Q: The target is a phosphohistidine phosphatase from Acetobacterium, or possibly one domain of it.

Target sequence: MELLLVRHGTAEEKSTKKPDRERRLTPAGILQLEQDMPYLADYLKGKKKVNLWSSGMDRAIETALIIKELGEIPDIEYFDFIETGDFYELEQSIKKMDTDSTIIIVGHEPHLSQWSYLLSRKYLDLKKGSVVVFEIYQTEKLAGEILWSAKPGKYKDILIDSKK

Starting minibinder: NDEERIREFKRLFIEALEEVERIFSSLSSGSSSGESSRELLYRLMLREFNKQFNELLREYEDVFD

A model of the two together, with the target as the first chain:
Amino acid sequence: MELLLVRHGTAEEKSTKKPDRERRLTPAGILQLEQDMPYLADYLKGKKKVNLWSSGMDRAIETALIIKELGEIPDIEYFDFIETGDFYELEQSIKKMDTDSTIIIVGHEPHLSQWSYLLSRKYLDLKKGSVVVFEIYQTEKLAGEILWSAKPGKYKDILIDSKK
Amino acid sequence: NDEERIREFKRLFIEALEEVERIFSSLSSGSSSGESSRELLYRLMLREFNKQFNELLREYEDVFD
Repeated sequence: MELLLVRHGTAEEKSTKKPDRERRLTPAGILQLEQDMPYLADYLKGKKKVNLWSSGMDRAIETALIIKELGEIPDIEYFDFIETGDFYELEQSIKKMDTDSTIIIVGHEPHLSQWSYLLSRKYLDLKKGSVVVFEIYQTEKLAGEILWSAKPGKYKDILIDSKK
Repeated sequence: NDEERIREFKRLFIEALEEVERIFSSLSSGSSSGESSRELLYRLMLREFNKQFNELLREYEDVFD
């Protein structure tokens, strides 16, 4: 089982004129994702039972839609625990999945970094548009090892090290 | 600055989690109730930790997203 944690792309600044949930990706944020996510999509081509899960906040939905289109993923599933950072609900949701599944989560800081620590005892700070990938070796007590991570502009480097 | 506040939040999270795990270890060493019961206890402690730590997050909300 592989678990991919993606922080949503660069979004509009917080403002009193718009609800936080409705903050959208900036044009620069969209452009960076469109440059990076084709490499993630190429990585996903060799994976089985690809599932895309997202926060219901607009900036996460927009990030997930780019991944969905480029990765040719059928659907996006939405979970409240991605917004709240509830690791127990993450564990319960992962338990329901086949052991050969690939799960992509589009979410938010600080929750994704906290989950990285809970999974692997490594606190990996995620920039907007970054990904960290885990191999999950245990689902009863959810645990995994970091396979790789990528920052904006560095997704191209994962294909150099991919299995030939 | 925001970087210092993010580092402080990370430190507080790790310290609080280590305290939860220390408490769990002291409780589980006194019982042989089996692995399933110990696993459930650990998960319940983490769930309560996550709930209470999210209340602390309000003080740092402005530096995230």

How does this design sit?

A: The structures and binding effects are all computed, so they may be mistaken. The binder's first helix lays Phe9, Lys10, Phe13, Ile14 and Leu17 across a patch formed by target Pro110, Gln114, Tyr117, Leu118 and Tyr123, and its Glu21 pairs with target Arg121. The second helix runs past target Lys141, Tyr88 and Thr84, and the tail reaches toward target Glu109 and His8. This design is the first template, and any mutant that improves on the template replaces it.

Q: What does E21D do in the first helix?

A: It comes out behind in the prediction. The binder's Asp21 keeps the salt bridge to target Arg121, and new polar contacts appear elsewhere, so no lost contact explains the drop. The shorter side chain may make the pairing less comfortable.

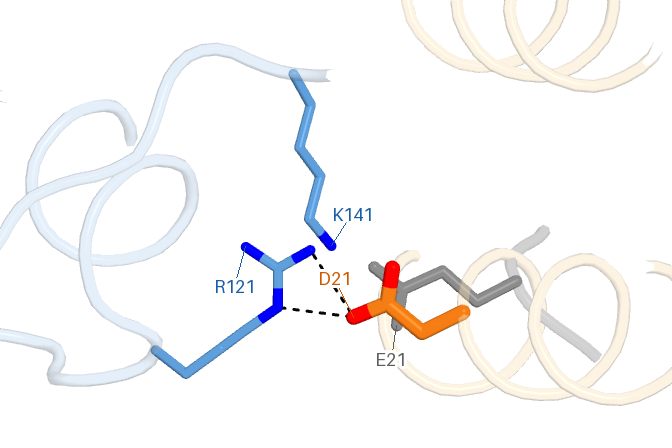
E21D near target Arg121 and Lys141, with the old side chain gray, the new one orange and target residues blue. Each close-up shows one of several predicted models, with close polar atoms joined by dashes; the description keeps to bonds found in a majority of the models.

Q: And D65M, at the end of the tail?

A: Predicted affinity is about the same. The binder's Asp65 forms a salt bridge with target Arg7, hydrogen-bonds to His8 and rests against His8 and His108. Methionine trades these for packing against target Asp20, keeping the backbone hydrogen bond to Arg23. Contacts gained along the second helix may offset the loss.

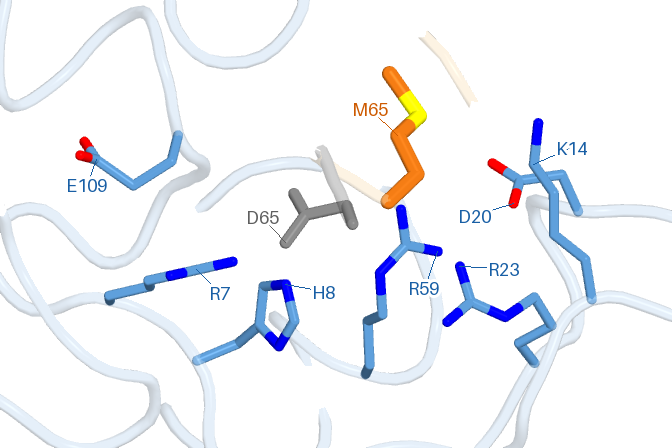
D65M among target Arg7, His8, Lys14, Asp20, Arg23, Arg59 and Glu109.

Q: How does E21A fare?

A: It falls far behind in the prediction, with no reliable placement on the target. Alanine has no charge to offer target Arg121, which suggests that the salt bridge helps hold the helix in place.

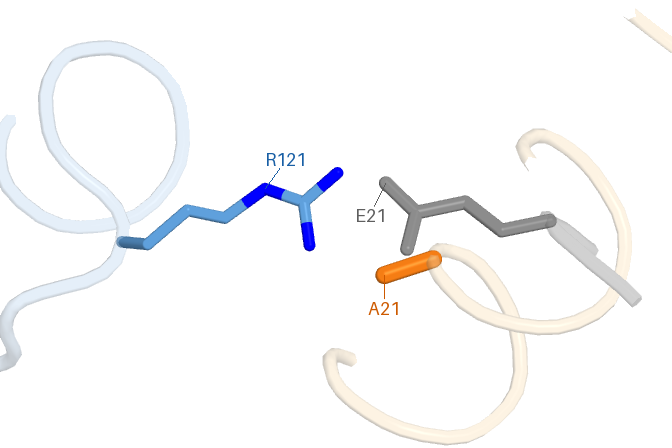
E21A beside target Arg121.

Q: What about E39A, in the second helix?

A: Predicted affinity is lower, and the binding pose becomes uncertain. The binder's Glu39 only grazes target Glu140 and Lys141, so its contacts do not account for this.

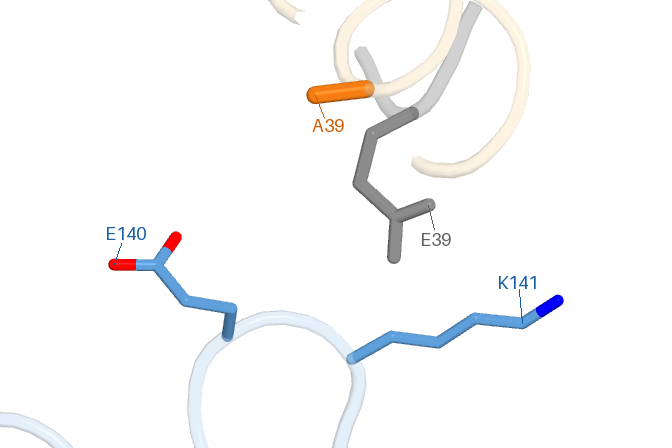
E39A laid onto the template's pose, near target Glu140 and Lys141.

Q: What happens with Y42E?

A: The mutant comes out level in the prediction. The binder's Tyr42 leans on target Lys141, and glutamate keeps that contact while adding a salt bridge. The charge pair may merely make up for the lost ring.

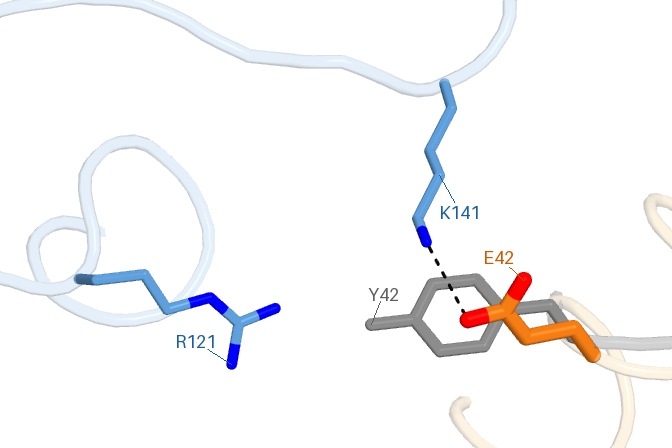
Y42E with target Arg121 and Lys141.

Q: What does F64T do in the tail?

A: Predicted affinity is much lower. The binder's Phe64 lies against target Glu109 and Pro110, whereas the threonine mutant has no dependable pose. Aromatic rings pack well against proline, and a small polar side chain probably cannot cover that surface.

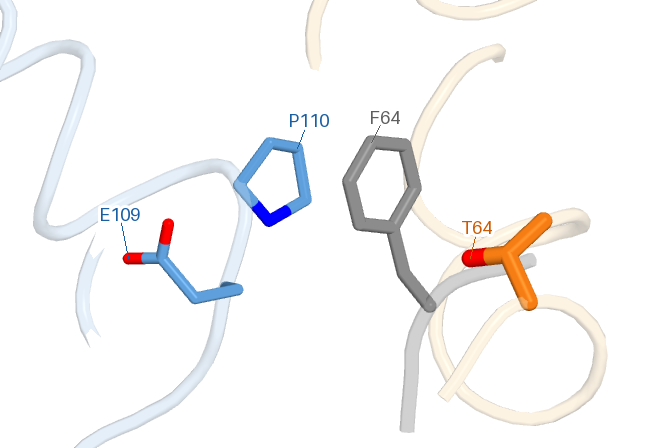
F64T laid onto the template's pose, beside target Glu109 and Pro110.

Q: How about K10Y, in the first helix?

A: This one ends up behind in the prediction. Like lysine, the binder's Tyr10 touches target Tyr123, and it adds hydrogen bonds to Glu109 and Ser113 and packing against Pro110 and Ser113. However, binder Phe13 loses its contact with Tyr123, so the new ring may be unsettling its neighbor.

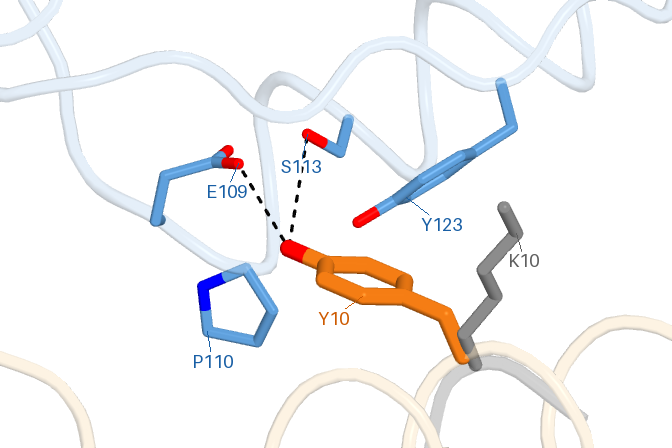
K10Y with target Glu109, Pro110, Ser113 and Tyr123.

Q: And E21V?

A: Predicted affinity is far lower, with no trustworthy pose. Valine, like alanine, cannot pair with target Arg121. Both uncharged substitutions cost more than aspartate, which points to charge mattering most here and reach second.

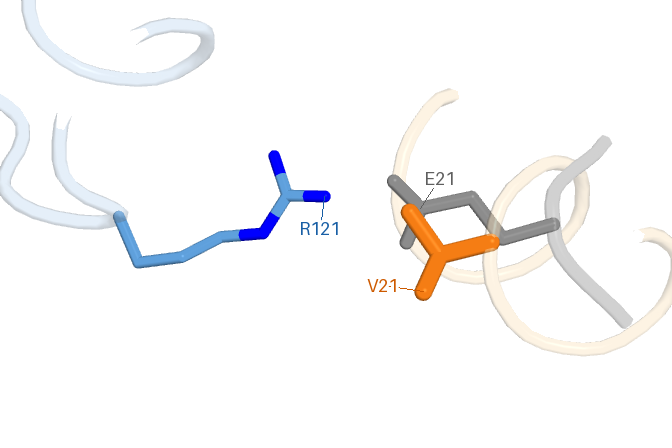
E21V beside target Arg121.

Q: What comes of I14E?

A: The prediction puts it well behind and cannot place it with confidence. The binder's Ile14 nestles against target Tyr117 and Tyr123. A carboxylate between those rings would probably shed water without finding a positive partner.

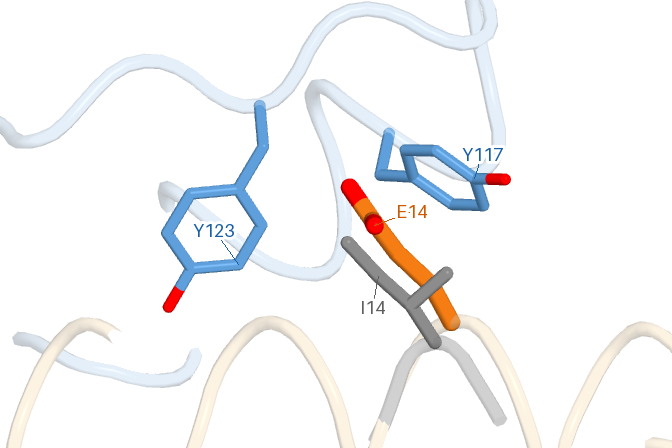
I14E with target Tyr117 and Tyr123.

Q: What about F49I, in the second helix?

A: It comes out ahead in the prediction and becomes the template. The binder's Phe49 has no consistent contact with the target, while isoleucine packs against target Leu118. The smaller, branched side chain seems to fit better at the edge of this hydrophobic patch.

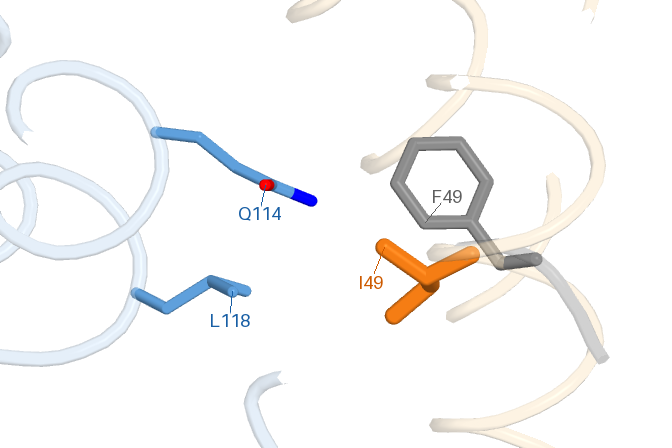
F49I near target Gln114 and Leu118.

Q: How does F64I do on this template?

A: Predicted affinity is sharply lower, and the pose is unreliable. Here the binder's Phe64 packs against target Glu109 and Pro110 and makes a backbone hydrogen bond to Lys14. Since isoleucine fares as poorly as threonine, hydrophobicity alone appears insufficient. The site may need a flat ring, or may dislike side chains that branch next to the backbone.

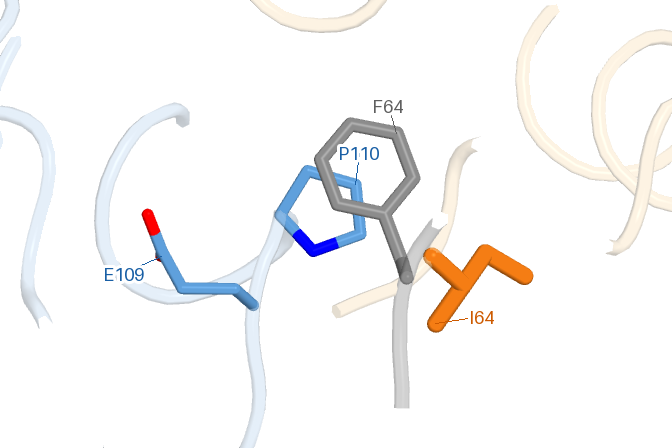
F64I laid onto the template's pose, beside target Glu109 and Pro110.

Q: What does D65M do with F49I in place?

A: It lands far behind in the prediction. In this template the binder's Asp65 forms salt bridges with target Arg23 and Lys128, packs against His8 and Lys128, and hydrogen-bonds through the backbone to Arg59. Methionine only rests on target Lys14. The same substitution is neutral in the starting design, so its cost seems to depend on how the tail sits among these positive residues.

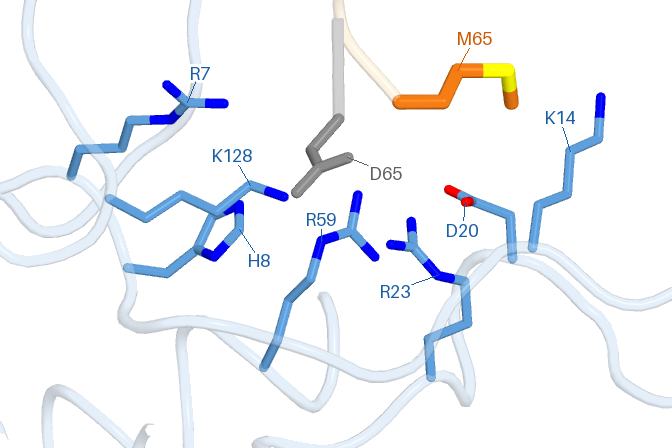
D65M among target Arg7, His8, Lys14, Asp20, Arg23, Arg59 and Lys128.

Q: And F13Q, in the first helix?

A: Predicted affinity is lower. The binder's Phe13 packs against target Gln114, Tyr117 and Tyr123. Glutamine still touches Gln114 and hydrogen-bonds to Tyr123, but gives up Tyr117. New salt bridges elsewhere apparently do not repay the lost aromatic packing.

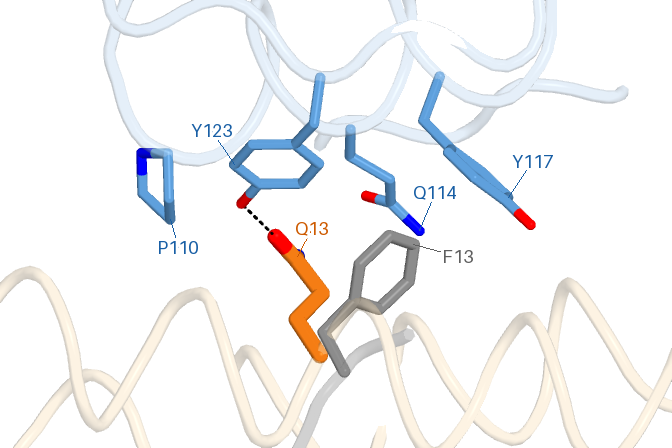
F13Q with target Pro110, Gln114, Tyr117 and Tyr123.

Q: And F13W?

A: This mutant comes out far ahead in the prediction and becomes the template, retaining F49I. Tryptophan keeps the phenylalanine's contacts and also reaches target Leu118, so its larger ring likely fills the patch more fully. Binder Ile14 lets go of target Tyr117 and binder Tyr42 of target Glu91, but that happens with glutamine too and cannot explain the difference. Binder Arg47 also gains contacts with target Asp86 and Tyr88, which may contribute.

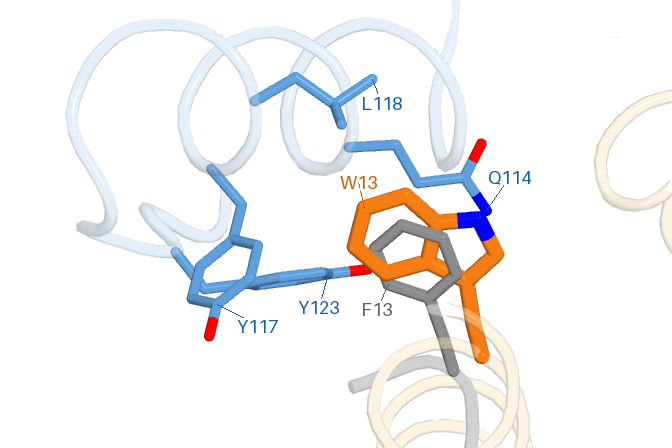
F13W with target Gln114, Tyr117, Leu118 and Tyr123.

Q: What is the effect of F24Y?

A: Predicted affinity is essentially unchanged. The binder's Phe24 has no lasting contact with the target, and tyrosine just brushes target Lys141, so the added hydroxyl seems to have little to do.

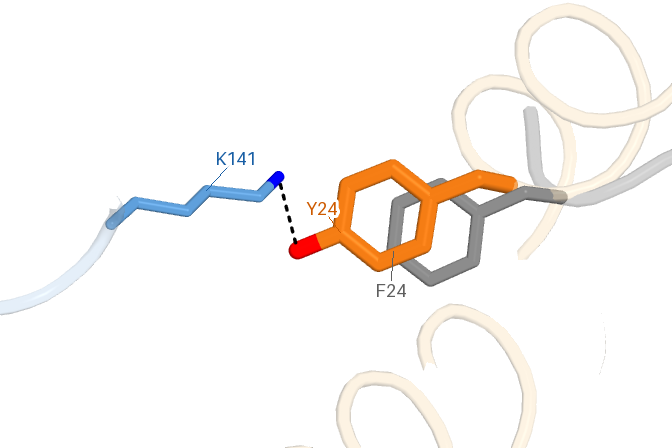
F24Y near target Lys141.

Q: How does N54D fare, in the second helix?

A: It is behind in the prediction. The binder's Asn54 hydrogen-bonds to the backbone of target Thr84, while aspartate bonds to target His111 instead. An amide can donate a hydrogen bond to a backbone carbonyl and a carboxylate cannot, which may be why the trade is unfavorable.

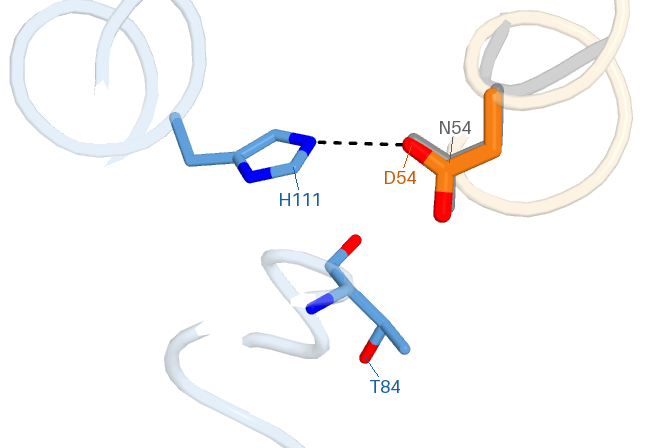
N54D with target Thr84 and His111.

Q: What about F53G?

A: Predicted affinity is higher, and the mutant becomes the template. Neither residue at binder position 53 touches the target consistently. Elsewhere, binder Ile14 regains target Tyr117 and binder Tyr42 regains target Glu91, while binder Arg43 and Arg47 lose salt bridges. Removing the ring may let the helices settle differently, but the contacts give no clear cause, and glycine usually weakens a helix.

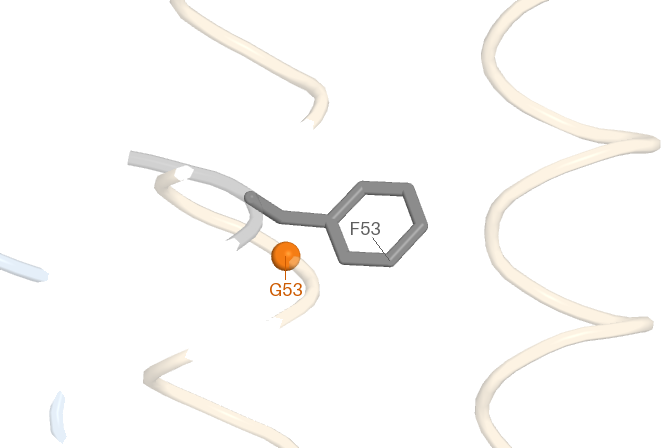
F53G, with no target residue close enough to be drawn.

Q: Which design is best overall?

A: F13W/F49I/F53G, which comes out far ahead of the starting design in the prediction and has a confidently modelled interface.

Final sequence: NDEERIREFKRLWIEALEEVERIFSSLSSGSSSGESSRELLYRLMLREINKQGNELLREYEDVFD

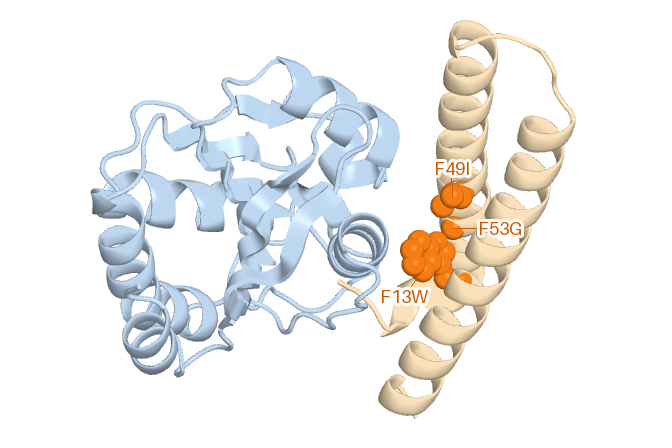
The final complex, with the target pale blue, the binder pale orange and the side chains that differ from the start as orange spheres.

Q: What does this target want from a binder?

A: The predictions favor hydrophobic cover for the patch around target Tyr117, Leu118 and Tyr123, with a large aromatic ring at binder position 13, ideally tryptophan, and isoleucine at 14. Behind these, they prefer isoleucine at 49 and glycine at 53 to phenylalanine, though the gain at 53 appears indirect. They also favor glutamate at binder 21 for target Arg121, asparagine at 54 for the backbone of target Thr84, and phenylalanine at 64 against target Pro110. Once F49I is present, they favor keeping aspartate at 65, near target Lys128.

Binder positions 24 and 42 tolerate the substitutions tried. The changes to avoid, by these predictions, are polar or charged residues at 13 and 14, a shorter or uncharged side chain at 21, small branched residues at 64, tyrosine at 10, alanine at 39 and aspartate at 54.